The target was a bacterial protein containing a DUF59 domain, and the binder was a nanobody, a single antibody domain.

Target sequence: MALTQEQETQIRERLMTVYDPELGIDIINLGLVYGIDRDDEGNVLITMTLTSPGCPIGPMLEEMIRDRLSELPFVKETYVQLVWQPRWDPRVHCSEEAKLALGIWE

Starting nanobody: QVQLVESGGGLVQAEGSLRLSCLVSGDISINVLLGWYRQAPGKQREFVARIFNPSRIKYADSVRGRFTISKDNSKKTLYLQMGSLQPEDTAVYYCRLLYNGGYWGQGTQVTVSS

Computed backbone of the complex, before any changes:
Amino acid sequence: MALTQEQETQIRERLMTVYDPELGIDIINLGLVYGIDRDDEGNVLITMTLTSPGCPIGPMLEEMIRDRLSELPFVKETYVQLVWQPRWDPRVHCSEEAKLALGIWE
Amino acid sequence: QVQLVESGGGLVQAEGSLRLSCLVSGDISINVLLGWYRQAPGKQREFVARIFNPSRIKYADSVRGRFTISKDNSKKTLYLQMGSLQPEDTAVYYCRLLYNGGYWGQGTQVTVSS
């Protein structure tokens, strides 16, 4: 069966508990998650970026994401694809809450 | 536009080997979840193998030890090396790419005669 909108919401809520350790803001509010894909077999692909290309926290974030999503009964495996296009731009990608936390004014 | 085109199917004797290929065309990276599925006449499509990277591979129990999945990022091609083929492996084989809603190929027929 295809995943419902409710299941997609549950995935996003779990991802909101995954924090960038340098900024202390979750990867959803930072706008680091570019896409979520899922199939009928419980496989989930997270397409995301990092705040900078040289950032060493990628493997740690991948493990945290796998751990948090494994808590959902309909998720069997989680895969994280790191991408560098489009480049992360906090003025474009961050939520209003994240912009306030980072001190980014319009 | 993304397209997946399978090739390498055909007729082979039991205990024989075939290598399937799936060429991914379009402006897309294959650093995503890729897989092979198969469908025999009158049966539901079933999982065969999937790969994300060489450390993240899974096989169906029925093919473990006989089939090998791999991919070549430079050629944007997914492979399935099939060995020790049996008549029950007869099916149309499909490749799948899980990204942006998912994509399927059109399939390639594999027929294993005894």

The site lay mainly on the target's strands, where L45 and Y79 offered packing surfaces and Q81 a polar side chain, among the acidic D37, D39, E41 and E77. Numbering runs sequentially along each chain rather than by an antibody scheme. Every structure and every effect on binding described here was computed, not measured.

## Variant 1: I28V, N31D and V32G

The bottom line on I28V, N31D and V32G, all in CDR1, was improved predicted binding. The backbone hydrogen bond to the target's Q81 moved from binder residue 31 to G32, while residue 28 remained without steady contact. Binder residues 32 and 99 both stopped packing against the target's L45. Glycine's flexibility may have let the backbone approach Q81 more comfortably, though no mutation was isolated. This variant became the current lead.

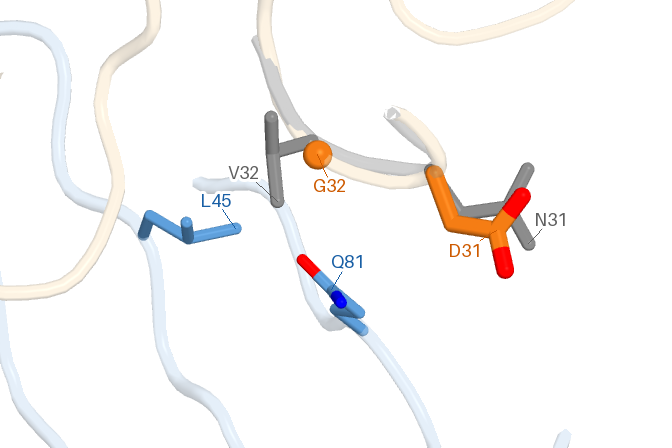
V32G and N31D near the target's L45 and Q81, with old side chains in gray, new ones in orange and target residues in blue. Only one of the repeated predictions is pictured each time, with dashes for its possible hydrogen bonds; the description keeps to bonds found in a majority of the models.

## Variant 2: F52L and G101N

The F52L and G101N variant was predicted to bind the target worse. In CDR2, leucine still packed against the target's Y79 and Q81, but in CDR3, N101 lost glycine's backbone hydrogen bond to the target's D37. The binder's R56 also lost its salt bridge to E77. New salt bridges, from binder K58 and R96 to target E77 and D40, apparently did not compensate.

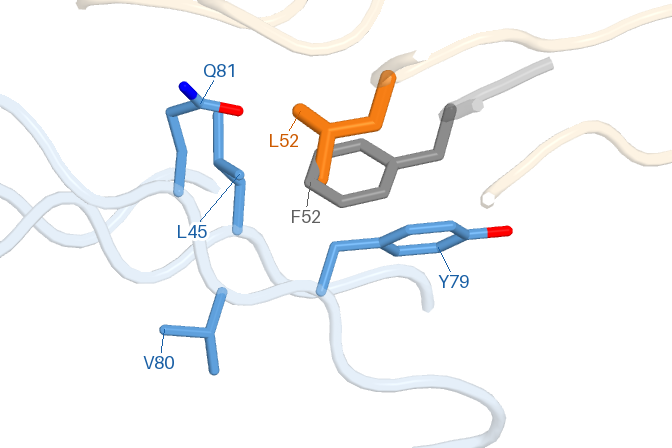
F52L beside the target's L45, Y79, V80 and Q81.

## Variant 3: Y99L and N100R

The consequence of Y99L and N100R in CDR3 was weakened binding in the model. Leucine, like tyrosine, only grazed the target, and R100 kept the backbone hydrogen bond to the target's D37. The binder's L98 stopped packing against the target's R38, but these small shifts did not clearly explain the result.

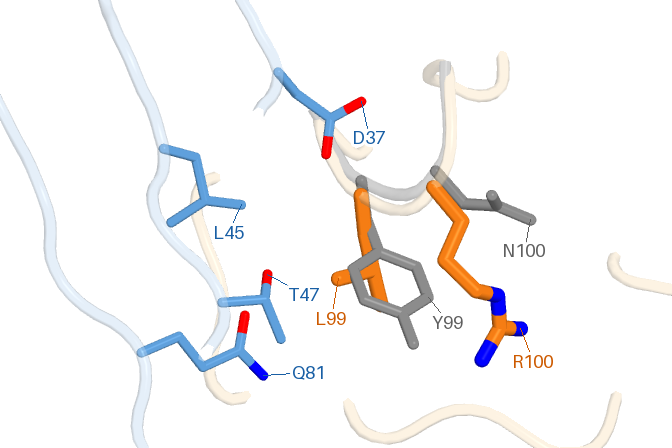
Y99L and N100R with the target's D37, L45, T47 and Q81.

## Variant 4: F52R

With F52R, predicted binding weakened sharply, and the nanobody could no longer be placed reliably. Its phenylalanine had rested against the target's Y79 and Q81. A flexible, charged arginine was probably a poor substitute for a flat, nonpolar ring on this surface.

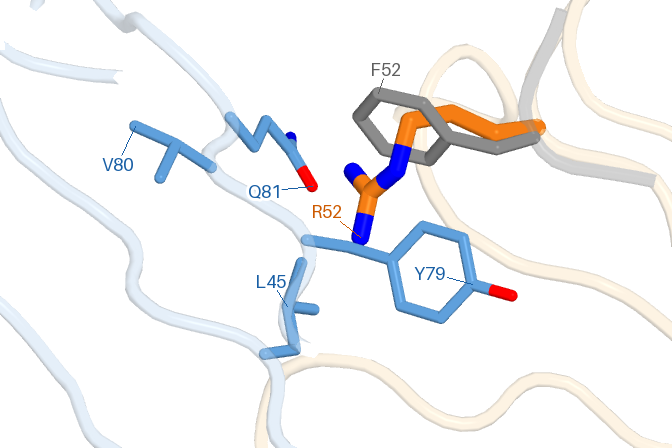
F52R, overlaid on the earlier design's pose, with the target's L45, Y79, V80 and Q81.

## Variant 5: G32R, R56D and N100D

In terms of predicted binding, G32R, R56D and N100D were a long step backward from the current lead, leaving no trustworthy complex. The binder's R56, in CDR2, had paired with the target's E77, hydrogen-bonded to the T78 backbone and packed against Y79, despite the like charge of R66 nearby. Aspartate there might repel E77. The other mutations could also have disturbed the backbone bonds to the target's Q81 and D37.

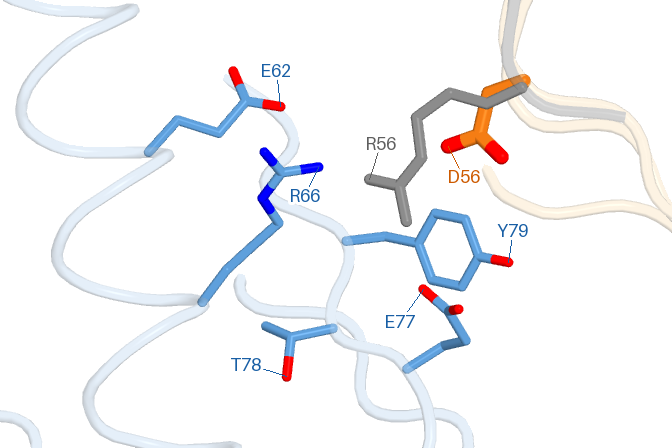
R56D, superimposed on the earlier design's pose, near the target's R66, E77, T78 and Y79.

## Variant 6: Y99N

The bottom line on Y99N was improved computed binding. Tyrosine had merely brushed the target's D37, L45, T47 and Q81, whereas asparagine packed against L45 and hydrogen-bonded to Q81. Its amide seemed to suit this partly polar patch better than the bulky ring. The current lead now carried N99.

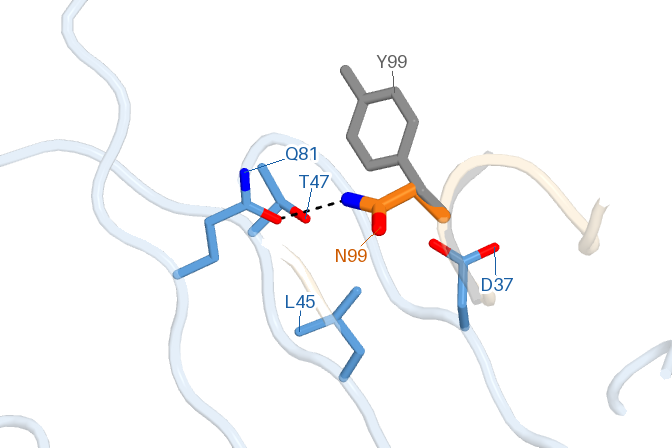
Y99N among the target's D37, L45, T47 and Q81.

## Variant 7: R56L, L98I and G101D

The R56L, L98I and G101D variant was expected to bind far worse, and no dependable pose emerged. Leucine could not reproduce R56's polar bonds to the target's E77 and T78. Isoleucine reshaped a side chain that had packed against the target's D37 and D39, and aspartate brought negative charge to where G101 had bonded to D37. Any of these could have contributed.

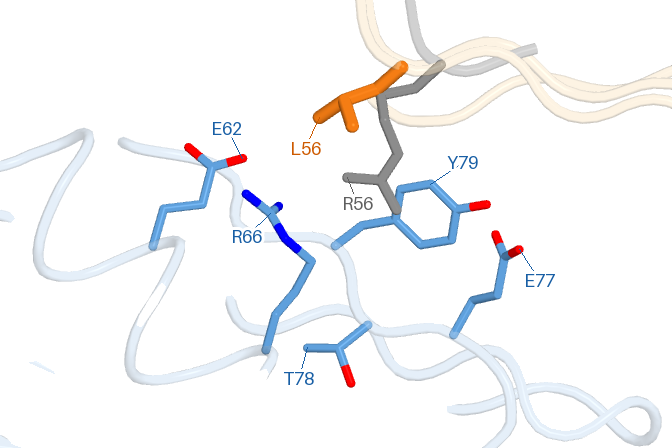
R56L near the target's R66, E77, T78 and Y79.

## Variant 8: F52V, R56V and N99R

The predicted consequence of F52V, R56V and N99R was greatly weakened binding, with the binder's placement uncertain. Short valines replaced F52 and R56, both of which had packed against the target's Y79, plausibly leaving it poorly covered. N99 had contacted the target's L45 and Q81, but the effect of its replacement could not be separated.

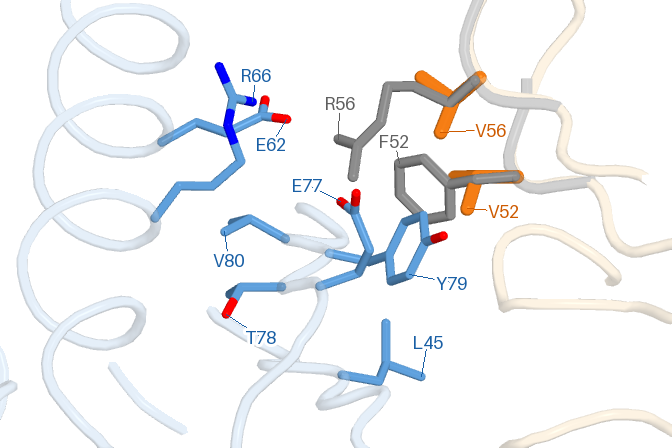
R56V and F52V, set on the earlier design's pose, with the target's L45, E77, T78 and Y79.

## Variant 9: N100G

With N100G, modelled binding held steady. Glycine made the same hydrogen bond to the target's D37 as asparagine. Because that bond came from the binder's backbone, the side chain appeared dispensable. The current lead kept N100.

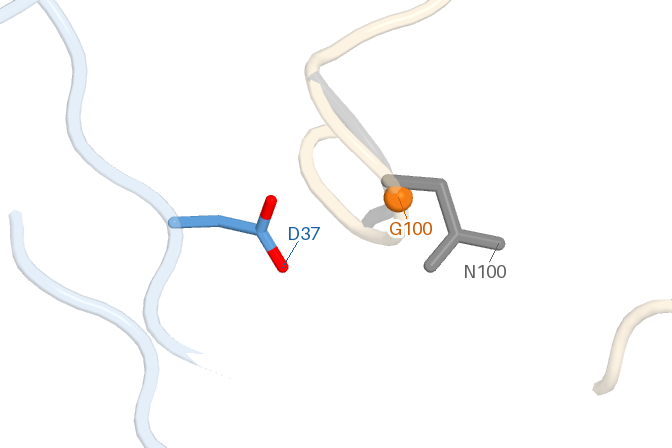
N100G beside the target's D37.

## Variant 10: L33N, R50I and R56D

For predicted binding, L33N, R50I and R56D were a major setback from the current lead, and the model found no convincing arrangement. The binder's L33 had packed against the target's Y79, while R50 and R56 had formed salt bridges with E41 and E77. Removing both positive charges and making a nonpolar contact polar probably cost too much together.

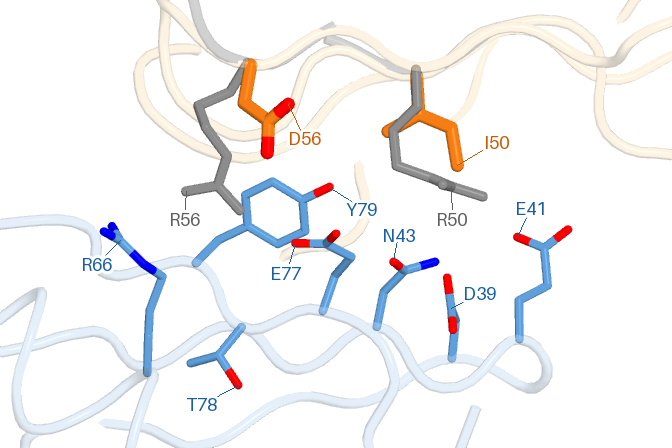
R56D and R50I, mapped onto the earlier design's pose, with the target's E41, N43, E77 and Y79.

## Variant 11: N99R and G102Q

The bottom line on N99R and G102Q in CDR3 was stronger predicted binding. R99 still packed against the target's L45 but gave up the hydrogen bond to Q81, and Q102 lightly touched D39, where glycine had made no steady contact. Elsewhere, binder L33 gained packing against target N43, F52 against L45, and R96 formed a salt bridge with D39. The benefit may have come from this wider settling of the interface. Both mutations entered the current lead, suggesting that R99 alone had not caused the loss in variant 8.

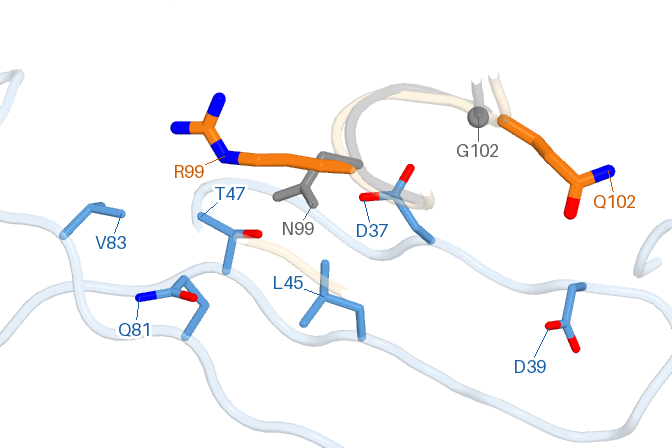
N99R and G102Q near the target's D37, D39, L45 and Q81.

## Variant 12: I30F, I57P and N100G

The I30F, I57P and N100G variant was computed to bind about as well as the current lead, which was retained. Binder residues 30 and 57 made no steady contact before or after, and G100 kept the backbone bond to the target's D37. The binder's R56 lost its bonds to E77 and T78 but also moved clear of R66. Relief of that repulsion may have offset the loss.

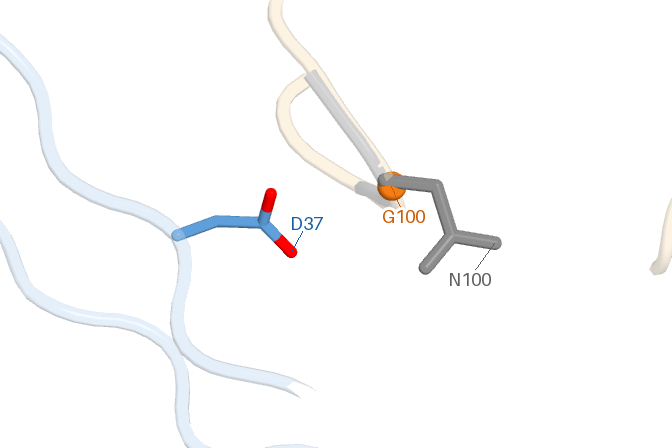
N100G next to the target's D37.

## Variant 13: G32V and Q102E

The consequence of G32V and Q102E was weaker expected binding. V32 lost the backbone hydrogen bond to the target's Q81, which returned to binder residue 31, reversing the shift in variant 1. E102 hydrogen-bonded to the backbone of the target's M1 but sat near the like-charged D39. Either the CDR1 shift or that repulsion could have outweighed the gains, which included contacts between binder R99 and target T47.

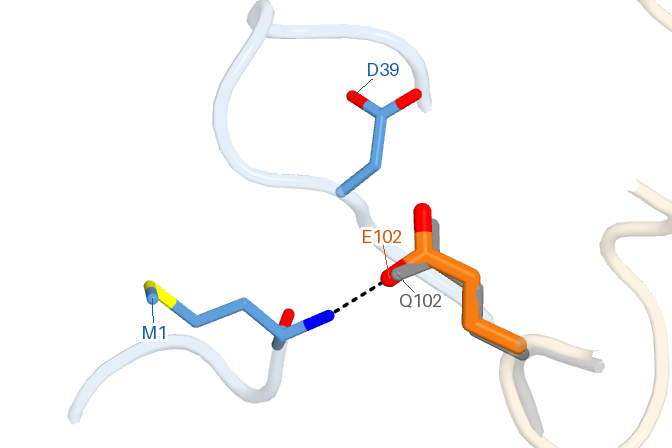
Q102E with the target's M1 and D39.

## Variant 14: L98N

With L98N, predicted binding fell steeply, and no credible pose remained. The binder's leucine had packed against the target's D37 and R38. Charged residues also have carbon atoms to pack against, and the more polar asparagine probably could not cover them as leucine did.

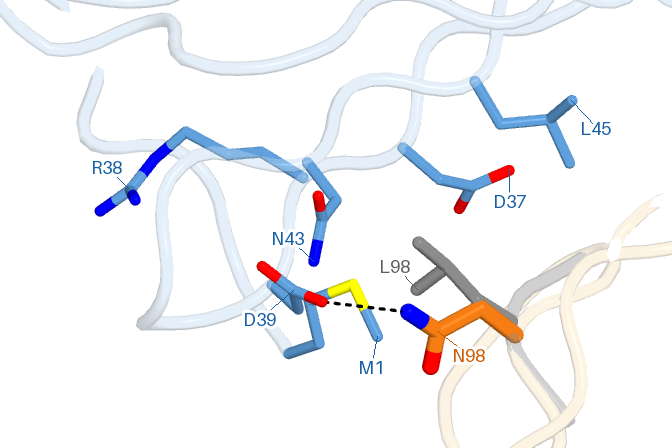
L98N near the target's D37, R38, D39 and L45.

## Variant 15: L33V, F52I and L98Q

In terms of modelled binding, L33V, F52I and L98Q were a large step back from the current lead, with no well-defined complex. The binder's L33 had covered the target's N43 and Y79, and F52 had spanned L45, Y79, V80 and Q81. Both became smaller, while L98 again became polar, echoing variant 14. Lost nonpolar packing was a likely cause, though its share at each position was unknown.

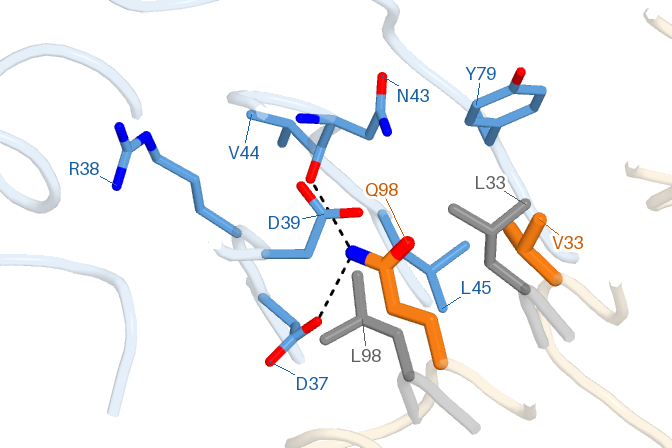
L98Q and L33V with the target's D37, R38, N43 and Y79.

## Variant 16: S55D

The bottom line on S55D was essentially unaffected predicted binding. Neither serine nor aspartate at this CDR2 position touched the target steadily, so the added charge presumably had little to act on. The current lead kept S55.

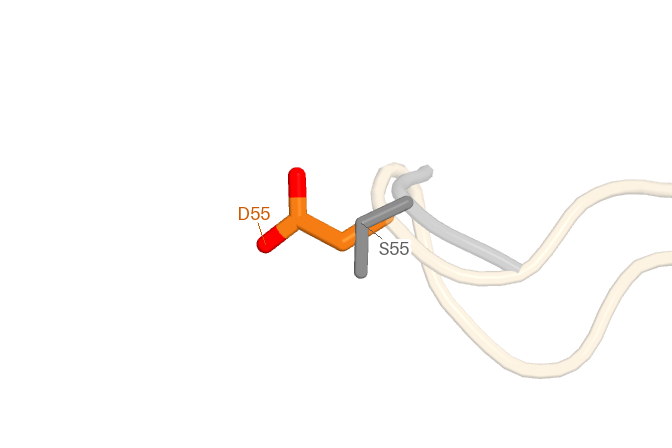
S55D, with no target residue close enough to be drawn.

## What the target wanted

The best design came from variant 11 and carried I28V, N31D, V32G, Y99R and G102Q relative to the start. It was predicted to bind far better than the starting nanobody, with a confidently modelled interface.

Final nanobody: QVQLVESGGGLVQAEGSLRLSCLVSGDVSIDGLLGWYRQAPGKQREFVARIFNPSRIKYADSVRGRFTISKDNSKKTLYLQMGSLQPEDTAVYYCRLLRNGQYWGQGTQVTVSS

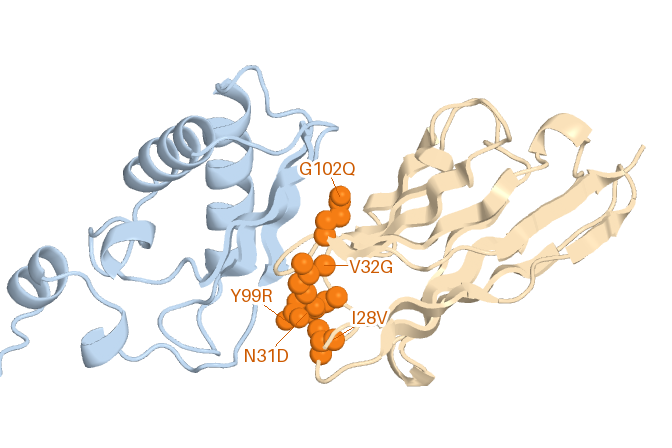
The whole final complex, with the target in pale blue, the binder in pale orange and side chains that differ from the start as orange spheres.

The predictions favored nonpolar packing, most clearly phenylalanine at binder position 52, over the target's L45 and Y79, and leucine at 98, against D37 and R38. L33 added cover for N43 and Y79. Around these, the binder's R50, R56 and R96 met the target's E41, E77 and D39, and framework Y37 hydrogen-bonded to E41. Every variant replacing R56 fared much worse, although none changed it alone.

Backbone hydrogen bonds from binder positions 32, 100 and 101 held the target's Q81 and D37. The better designs had glycine at 32 and 101, while 100 accepted asparagine or glycine. At 99, asparagine was favored over tyrosine, and arginine did better still when paired with Q102.

The predictions argued against arginine at 52 and polar replacements at 98. More tentatively, since these mutations came in combination, they discouraged shrinking the packing residues or placing acidic side chains opposite the target's own.